Q: The target is the bacterial sulfur carrier protein ThiS: MMQITVNGTVTKIPENLSMTELLEQLDLLGKRLAVEVNAELVPRSRFDEHRLAVDDQVEIIHAVGGG

The starting antibody Fv is: VH: EVQLVQSGAEVKKPGASVKVSCKASGYRFQLFNMHWVRQAPGQGLEWIGGIQIVLGEPIYRRKFQGRVTMTADTSTSTVYMELSSLRSEDTAVYYCARGYNSALDYWGQGTLVTVSS VL: DVQVTQSPSSLSASVGDRVTITCRSSQSTYDEYYDNKFSWYLHKPGKAPQLLIYEASTRASGVPDRFSGSGSGTDFTLTISSLQPEDFATYYCMQKDDDLLTFGQGTKVEIK

Modelled complex:
Amino acid sequence: MMQITVNGTVTKIPENLSMTELLEQLDLLGKRLAVEVNAELVPRSRFDEHRLAVDDQVEIIHAVGGG
Amino acid sequence: EVQLVQSGAEVKKPGASVKVSCKASGYRFQLFNMHWVRQAPGQGLEWIGGIQIVLGEPIYRRKFQGRVTMTADTSTSTVYMELSSLRSEDTAVYYCARGYNSALDYWGQGTLVTVSS
Amino acid sequence: DVQVTQSPSSLSASVGDRVTITCRSSQSTYDEYYDNKFSWYLHKPGKAPQLLIYEASTRASGVPDRFSGSGSGTDFTLTISSLQPEDFATYYCMQKDDDLLTFGQGTKVEIK
Repeated sequence: MMQITVNGTVTKIPENLSMTELLEQLDLLGKRLAVEVNAELVPRSRFDEHRLAVDDQVEIIHAVGGG
Repeated sequence: EVQLVQSGAEVKKPGASVKVSCKASGYRFQLFNMHWVRQAPGQGLEWIGGIQIVLGEPIYRRKFQGRVTMTADTSTSTVYMELSSLRSEDTAVYYCARGYNSALDYWGQGTLVTVSS
Repeated sequence: DVQVTQSPSSLSASVGDRVTITCRSSQSTYDEYYDNKFSWYLHKPGKAPQLLIYEASTRASGVPDRFSGSGSGTDFTLTISSLQPEDFATYYCMQKDDDLLTFGQGTKVEIK
């Protein structure tokens, strides 16, 4: 298990977890979101390949636009 | 083991509010959603709303919008549902249930709320 | 709003019978990342509901093989292949559409 922060909350996750897997766990996959890791945008096309690392600061933000 | 333990039964008068708690244990609280479902006497299950713990964002069924507030306290792994302006029709057993895989996989024991004059 | 119609409202059956319960949704929830988000629950008086089937056809942990789910689009079916005495209960389907959850009205299964 490794520790990250998601929207300011400390969370323990399995090692080598992908962004897709994190979002699926949170029931957020497929929603209109912006995701930043350590203040850098992770584009949706890279979610499958992006691996989370110890102490990553993940920010998940609803996309504006009603839908 | 996953457990959801709810606060005890409540008796309320019309016009009052009730706040039901649901304490979670046995899993990483922040990684799952929490939902509230009720069953009035002789009726089926009715979804009230849910809260996405990480975002702190509730979603409510429209019929409850304006009367219900759902909050979460990550330091105690507890979700709260407050229902205001109670009516006799709000008499029901209220359940919390954990959201996972777009289903409700673990349920609390239920909290009977009785609204009577 | 999505409406979920469950049938029958009640049925009587004997131990060993095959029981079929259906739900029909007013709208399909299929999308690019998720198939229809449809689940089935068992509920006995005085107890909390219990998840039986999720993602239309996947049995939850510890659920016996006699329970199976099928369907896609708007039509979904729960089948109990050989009814047991402990299967006397009310059954509910549920559909998730976006962030909203909708239950069917329930099917009470009574053992003759």

A: All effects on binding here are estimated from modelled structures, and none has been tested experimentally.

Q: Numbering each chain sequentially, the first step is heavy-chain R28F in CDR-H1. Arg28 lies against target Met1 and Lys12 and hydrogen-bonds to the Lys12 backbone. What is predicted for complex formation?

A: It is predicted to be favoured, and this variant becomes the working design. Phe28 keeps both neighbours without the hydrogen bond, suggesting that nonpolar contact matters more here.

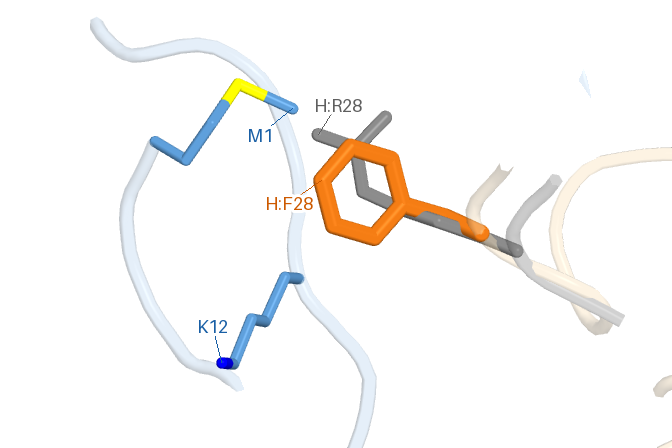
Heavy-chain R28F, with the old side chain gray, the new one orange, and target Met1 and Lys12 blue. The close-ups each come from a single predicted structure, whose polar contacts are dashed; some don't hold up in repeat predictions, and the text doesn't count them.

Q: Heavy-chain Gln52, in CDR-H2, hydrogen-bonds to the backbone of target Leu26 and touches Leu28. Is Q52E an upgrade?

A: No, a large predicted downgrade, so Gln52 stays. No reliable bound arrangement emerges. Glutamate lacks the amide's hydrogen-bond donor and would bring negative charge near target Asp27, either of which could be responsible.

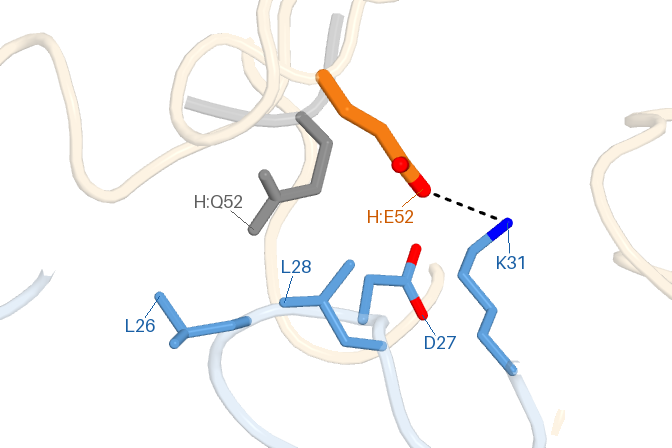
Heavy-chain Q52E with target Leu26, Asp27, Leu28 and Lys31.

Q: Heavy-chain Leu31, in CDR-H1, touches target Ile13, and its backbone hydrogen-bonds to target Gln25. Does L31Q raise, lower or preserve binding?

A: It lowers predicted binding sharply and is dropped. Gln31 only grazes target Met1, Thr11 and Lys12, and the binder shifts. A polar amide probably suits the surface around Ile13 poorly.

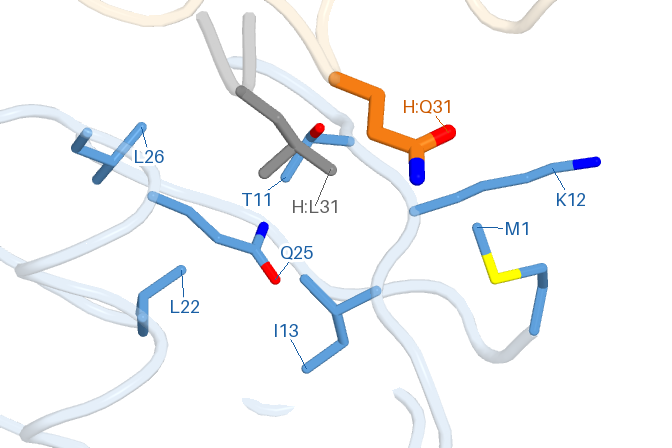
Heavy-chain L31Q with target Met1, Thr11, Lys12, Ile13 and Gln25.

Q: Heavy-chain Val54, in CDR-H2, meets target Val6 and Leu26. How does V54L affect complex formation?

A: It is predicted to be strongly favoured, and Leu54 joins the working design. It keeps both contacts and adds target Thr9 and Thr11, so the longer side chain seems to fill this patch better. Elsewhere, heavy-chain Phe28 reaches target Ile13, heavy-chain Tyr100 meets target Glu24, and heavy-chain Leu31 forms a backbone-to-backbone hydrogen bond with target Leu26.

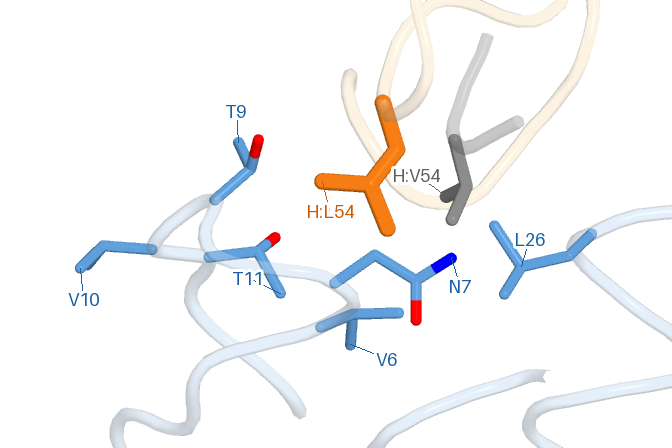
Heavy-chain V54L with target Val6, Thr9, Thr11 and Leu26.

Q: Heavy-chain Phe28 now rests against target Met1, Lys12, Ile13 and Pro14. Is F28V an upgrade?

A: No, a large predicted downgrade, and Phe28 stays. Val28 meets target Thr9 instead as the binder shifts, and heavy-chain Leu31 loses its backbone bond. Valine is probably too small to span the surface the ring covers.

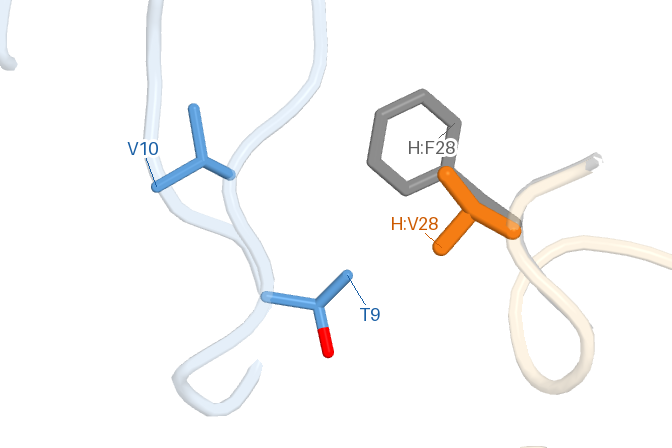
Heavy-chain F28V with target Thr9 and Val10, the old binder overlaid on the new pose.

Q: Consider heavy-chain F28R, replacing that same ring with the starting residue. What happens to binding?

A: Predicted binding falls steeply, so Phe28 again stays. The variant cannot be placed reliably on the target, but the result agrees with the first step: a flexible, charged side chain seems a poor substitute for the ring.

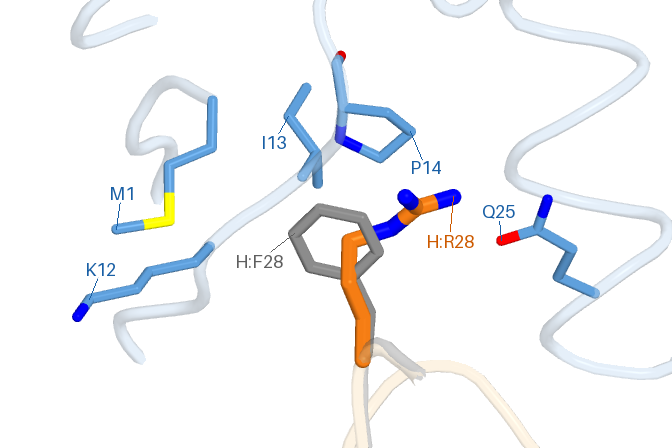
Heavy-chain F28R overlaid on the earlier design's pose, with target Met1, Lys12, Ile13 and Pro14.

Q: Heavy-chain Gln30, in CDR-H1, hydrogen-bonds to the backbone of target Val10 and touches Thr11. What does Q30T do to complex formation?

A: It is predicted to be strongly disfavoured, and Gln30 remains. Thr30 hydrogen-bonds to target Thr11 instead, while heavy-chain Tyr100 loses contact with target Glu24. Threonine may be too short to reach the strand's backbone.

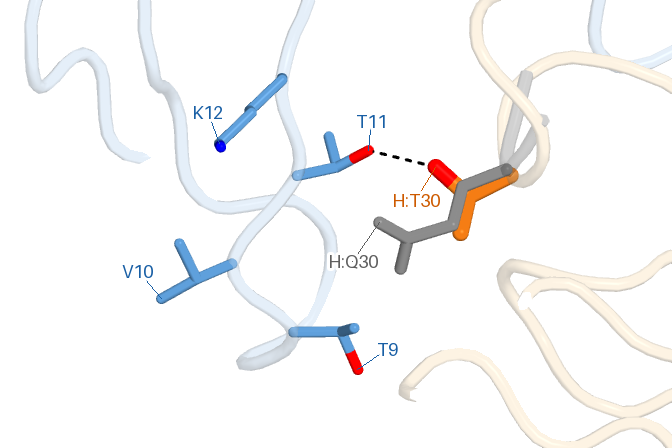
Heavy-chain Q30T with target Thr9, Val10, Thr11 and Lys12.

Q: Light-chain Glu32, in CDR-L1, has no consistent contact with the target. Is E32Q an upgrade?

A: No, more of a predicted sidegrade, and it is not carried forward. Gln32 finds no lasting partner either, which probably explains why removing the charge matters little.

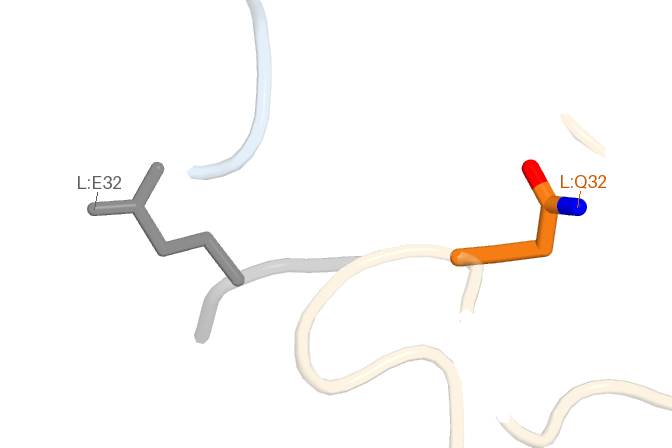
Light-chain E32Q, the old binder overlaid on the new pose, with no target residue close enough to draw.

Q: Back at heavy-chain Gln30, with its contacts to target Val10 and Thr11, does Q30L raise, lower or preserve binding?

A: It lowers predicted binding and is set aside. Leu30 meets target Val6 and Thr9, but the binder shifts and heavy-chain Phe28 loses target Met1, Ile13 and Pro14. Together with Q30T, this suggests the position needs both reach and hydrogen bonding.

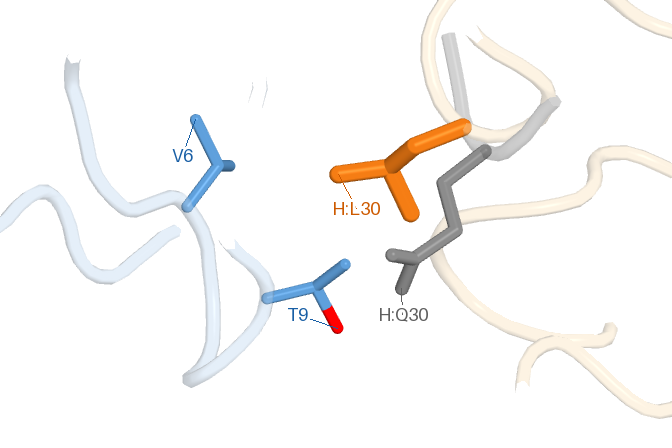
Heavy-chain Q30L with target Val6 and Thr9, the old binder overlaid on the new pose.

Q: Heavy-chain Asn101, in CDR-H3, only brushes target Glu24. What is the outlook for complex formation with N101K?

A: It is predicted to be favoured, and Lys101 enters the working design. It lies against Glu24, while heavy-chain Leu55 gains contact with target Val6. Greater reach probably helps, and opposite charges may contribute, although no salt bridge appears in this model.

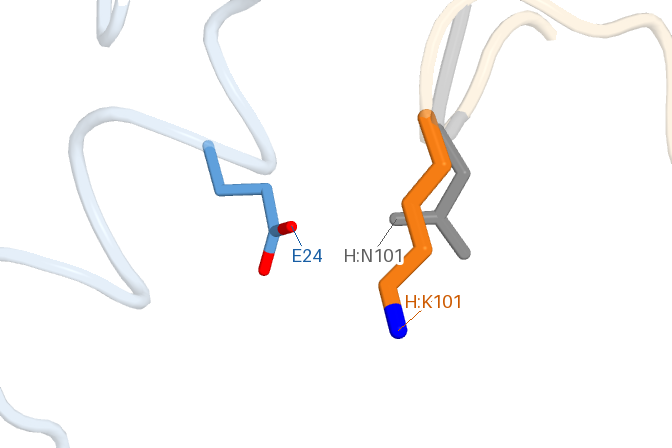
Heavy-chain N101K with target Glu24.

Q: Heavy-chain Leu55, in CDR-H2, sits against target Val6 and Asn7. Is L55M an upgrade?

A: It is a predicted sidegrade, so Leu55 stays. Met55 skims target Val6, Asn7, Leu28 and Ile60, and light-chain Tyr33 loses target Leu29. Broader but lighter nonpolar contact may roughly balance what is lost.

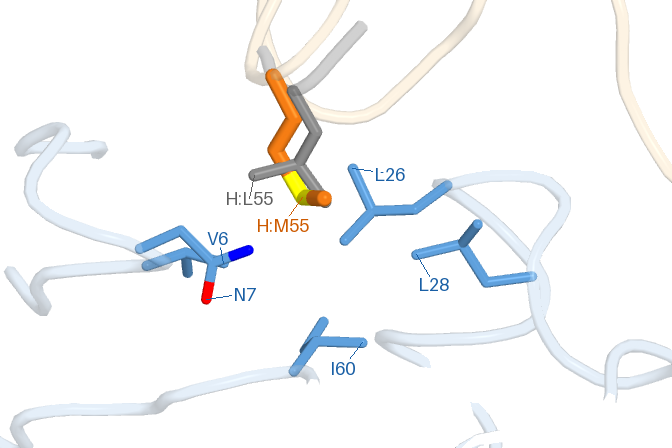
Heavy-chain L55M with target Val6, Asn7, Leu28 and Ile60.

Q: Light-chain Asp98, in CDR-L3, forms a salt bridge with target Lys31. Which way does D98R move binding?

A: It greatly lowers predicted binding, and Asp98 is kept. Arg98 has no stable target partner, and the likely cost is trading attraction to Lys31 for a like charge. Heavy-chain Leu31, Leu55 and Tyr100 also lose contacts, which gains such as a salt bridge between heavy-chain Lys101 and target Glu24 apparently cannot offset.

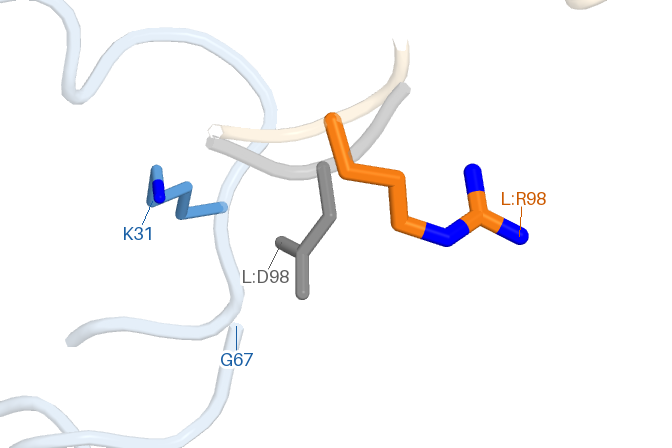
Light-chain D98R with target Lys31 and Gly67.

Q: Heavy-chain Lys101 rests against target Glu24 in the working design. How does complex formation respond to K101H?

A: It is predicted to be essentially unaffected, so Lys101 remains. His101 keeps the contact and adds a hydrogen bond to Glu24. That gain may be cancelled elsewhere, since heavy-chain Gln30 loses a hydrogen bond to target Thr11, and heavy-chain Leu55 loses target Val6 and Asn7.

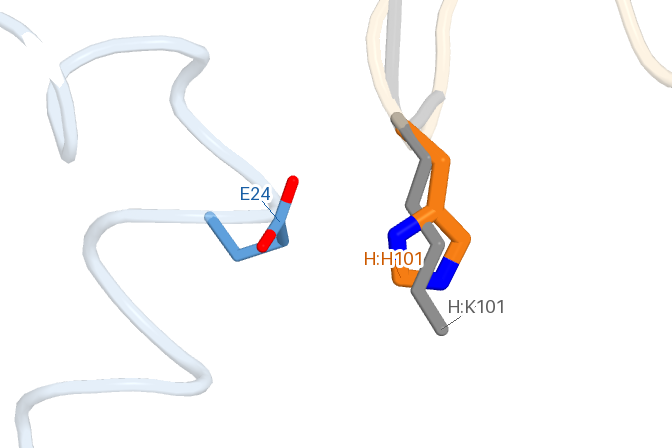
Heavy-chain K101H with target Glu24.

Q: Light-chain Tyr33, in CDR-L1, touches target Leu29 and Gly30. Is Y33M an upgrade?

A: No, a sidegrade by prediction, and Tyr33 stays. Met33 retains only Gly30, and heavy-chain Leu55 loses target Val6. The ring seems dispensable, perhaps because light-chain Tyr34 also covers target Leu29.

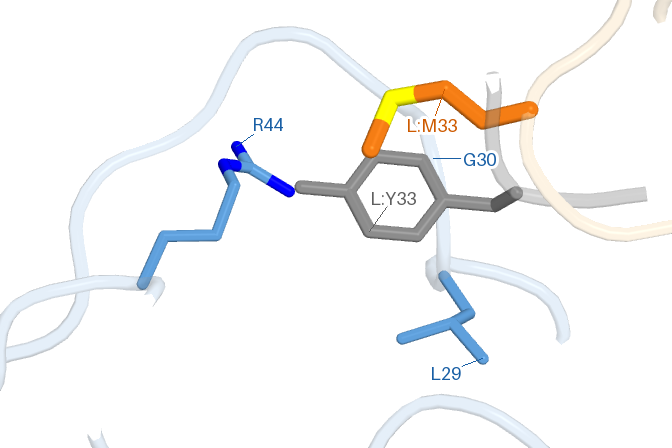
Light-chain Y33M with target Leu29, Gly30 and Arg44.

Q: Heavy-chain Tyr100, in CDR-H3, lies against Glu24 and Gln25 on a target helix. Does Y100D raise, lower or preserve binding?

A: It lowers predicted binding and is not kept. Asp100 makes only faint contact with Gln25, and heavy-chain Phe28 loses target Met1, Ile13 and Pro14. Giving up the ring's surface and adding negative charge near Glu24 may both hurt.

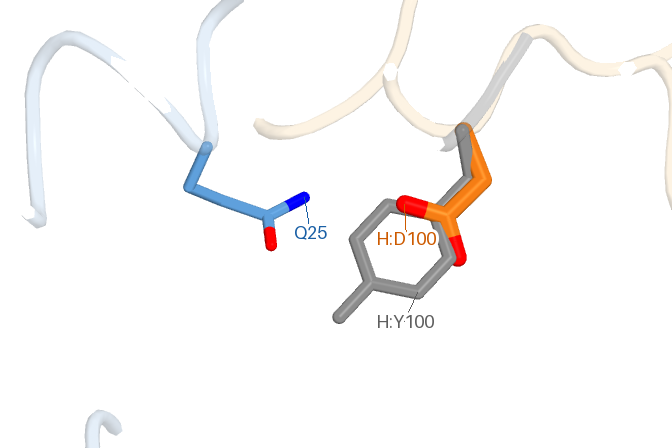
Heavy-chain Y100D with target Gln25, the old binder overlaid on the new pose.

Q: Which variant ranks best overall?

A: The one carrying heavy-chain R28F, V54L and N101K. It is predicted to bind far better than the start, with a confidently modelled interface: VH: EVQLVQSGAEVKKPGASVKVSCKASGYFFQLFNMHWVRQAPGQGLEWIGGIQILLGEPIYRRKFQGRVTMTADTSTSTVYMELSSLRSEDTAVYYCARGYKSALDYWGQGTLVTVSS VL: DVQVTQSPSSLSASVGDRVTITCRSSQSTYDEYYDNKFSWYLHKPGKAPQLLIYEASTRASGVPDRFSGSGSGTDFTLTISSLQPEDFATYYCMQKDDDLLTFGQGTKVEIK

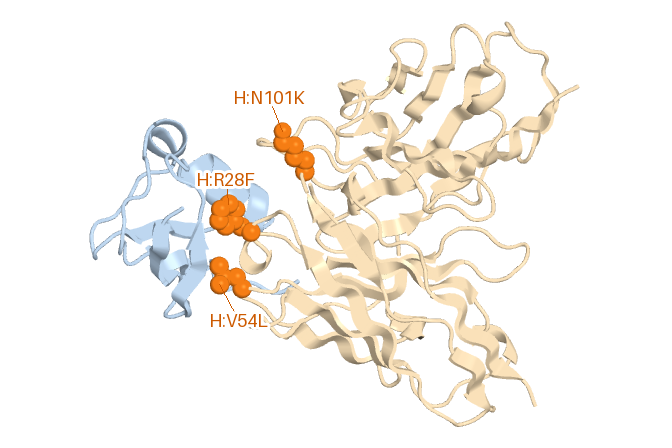
The whole final complex, with the target pale blue, the binder pale orange, and side chains that differ from the start as orange spheres.

Q: What does this target want from a binder?

A: The predictions favour substantial nonpolar side chains on the heavy chain: an aromatic ring at 28 against target Met1 and Lys12 through Pro14, leucine at 31 beside target Ile13, and leucine at 54 across target Val6, Thr9, Thr11 and Leu26. They also favour glutamines at heavy-chain 30 and 52, whose neutral amides hydrogen-bond to the target's backbone.

Near target Glu24, they favour heavy-chain Tyr100 and either lysine or histidine at 101. The light chain supplies complementary charges, with Asp98 and Asp99 facing target Lys31 and Lys96 facing target Asp27, though only Asp98 is probed by a substitution.

Light-chain 32 and 33 and heavy-chain 55 tolerate the replacements tried. The predictions argue against a small or charged residue at heavy-chain 28, a polar one at 31, losing the amide at 30, an acid at 52 or 100, and reversing the charge at light-chain 98.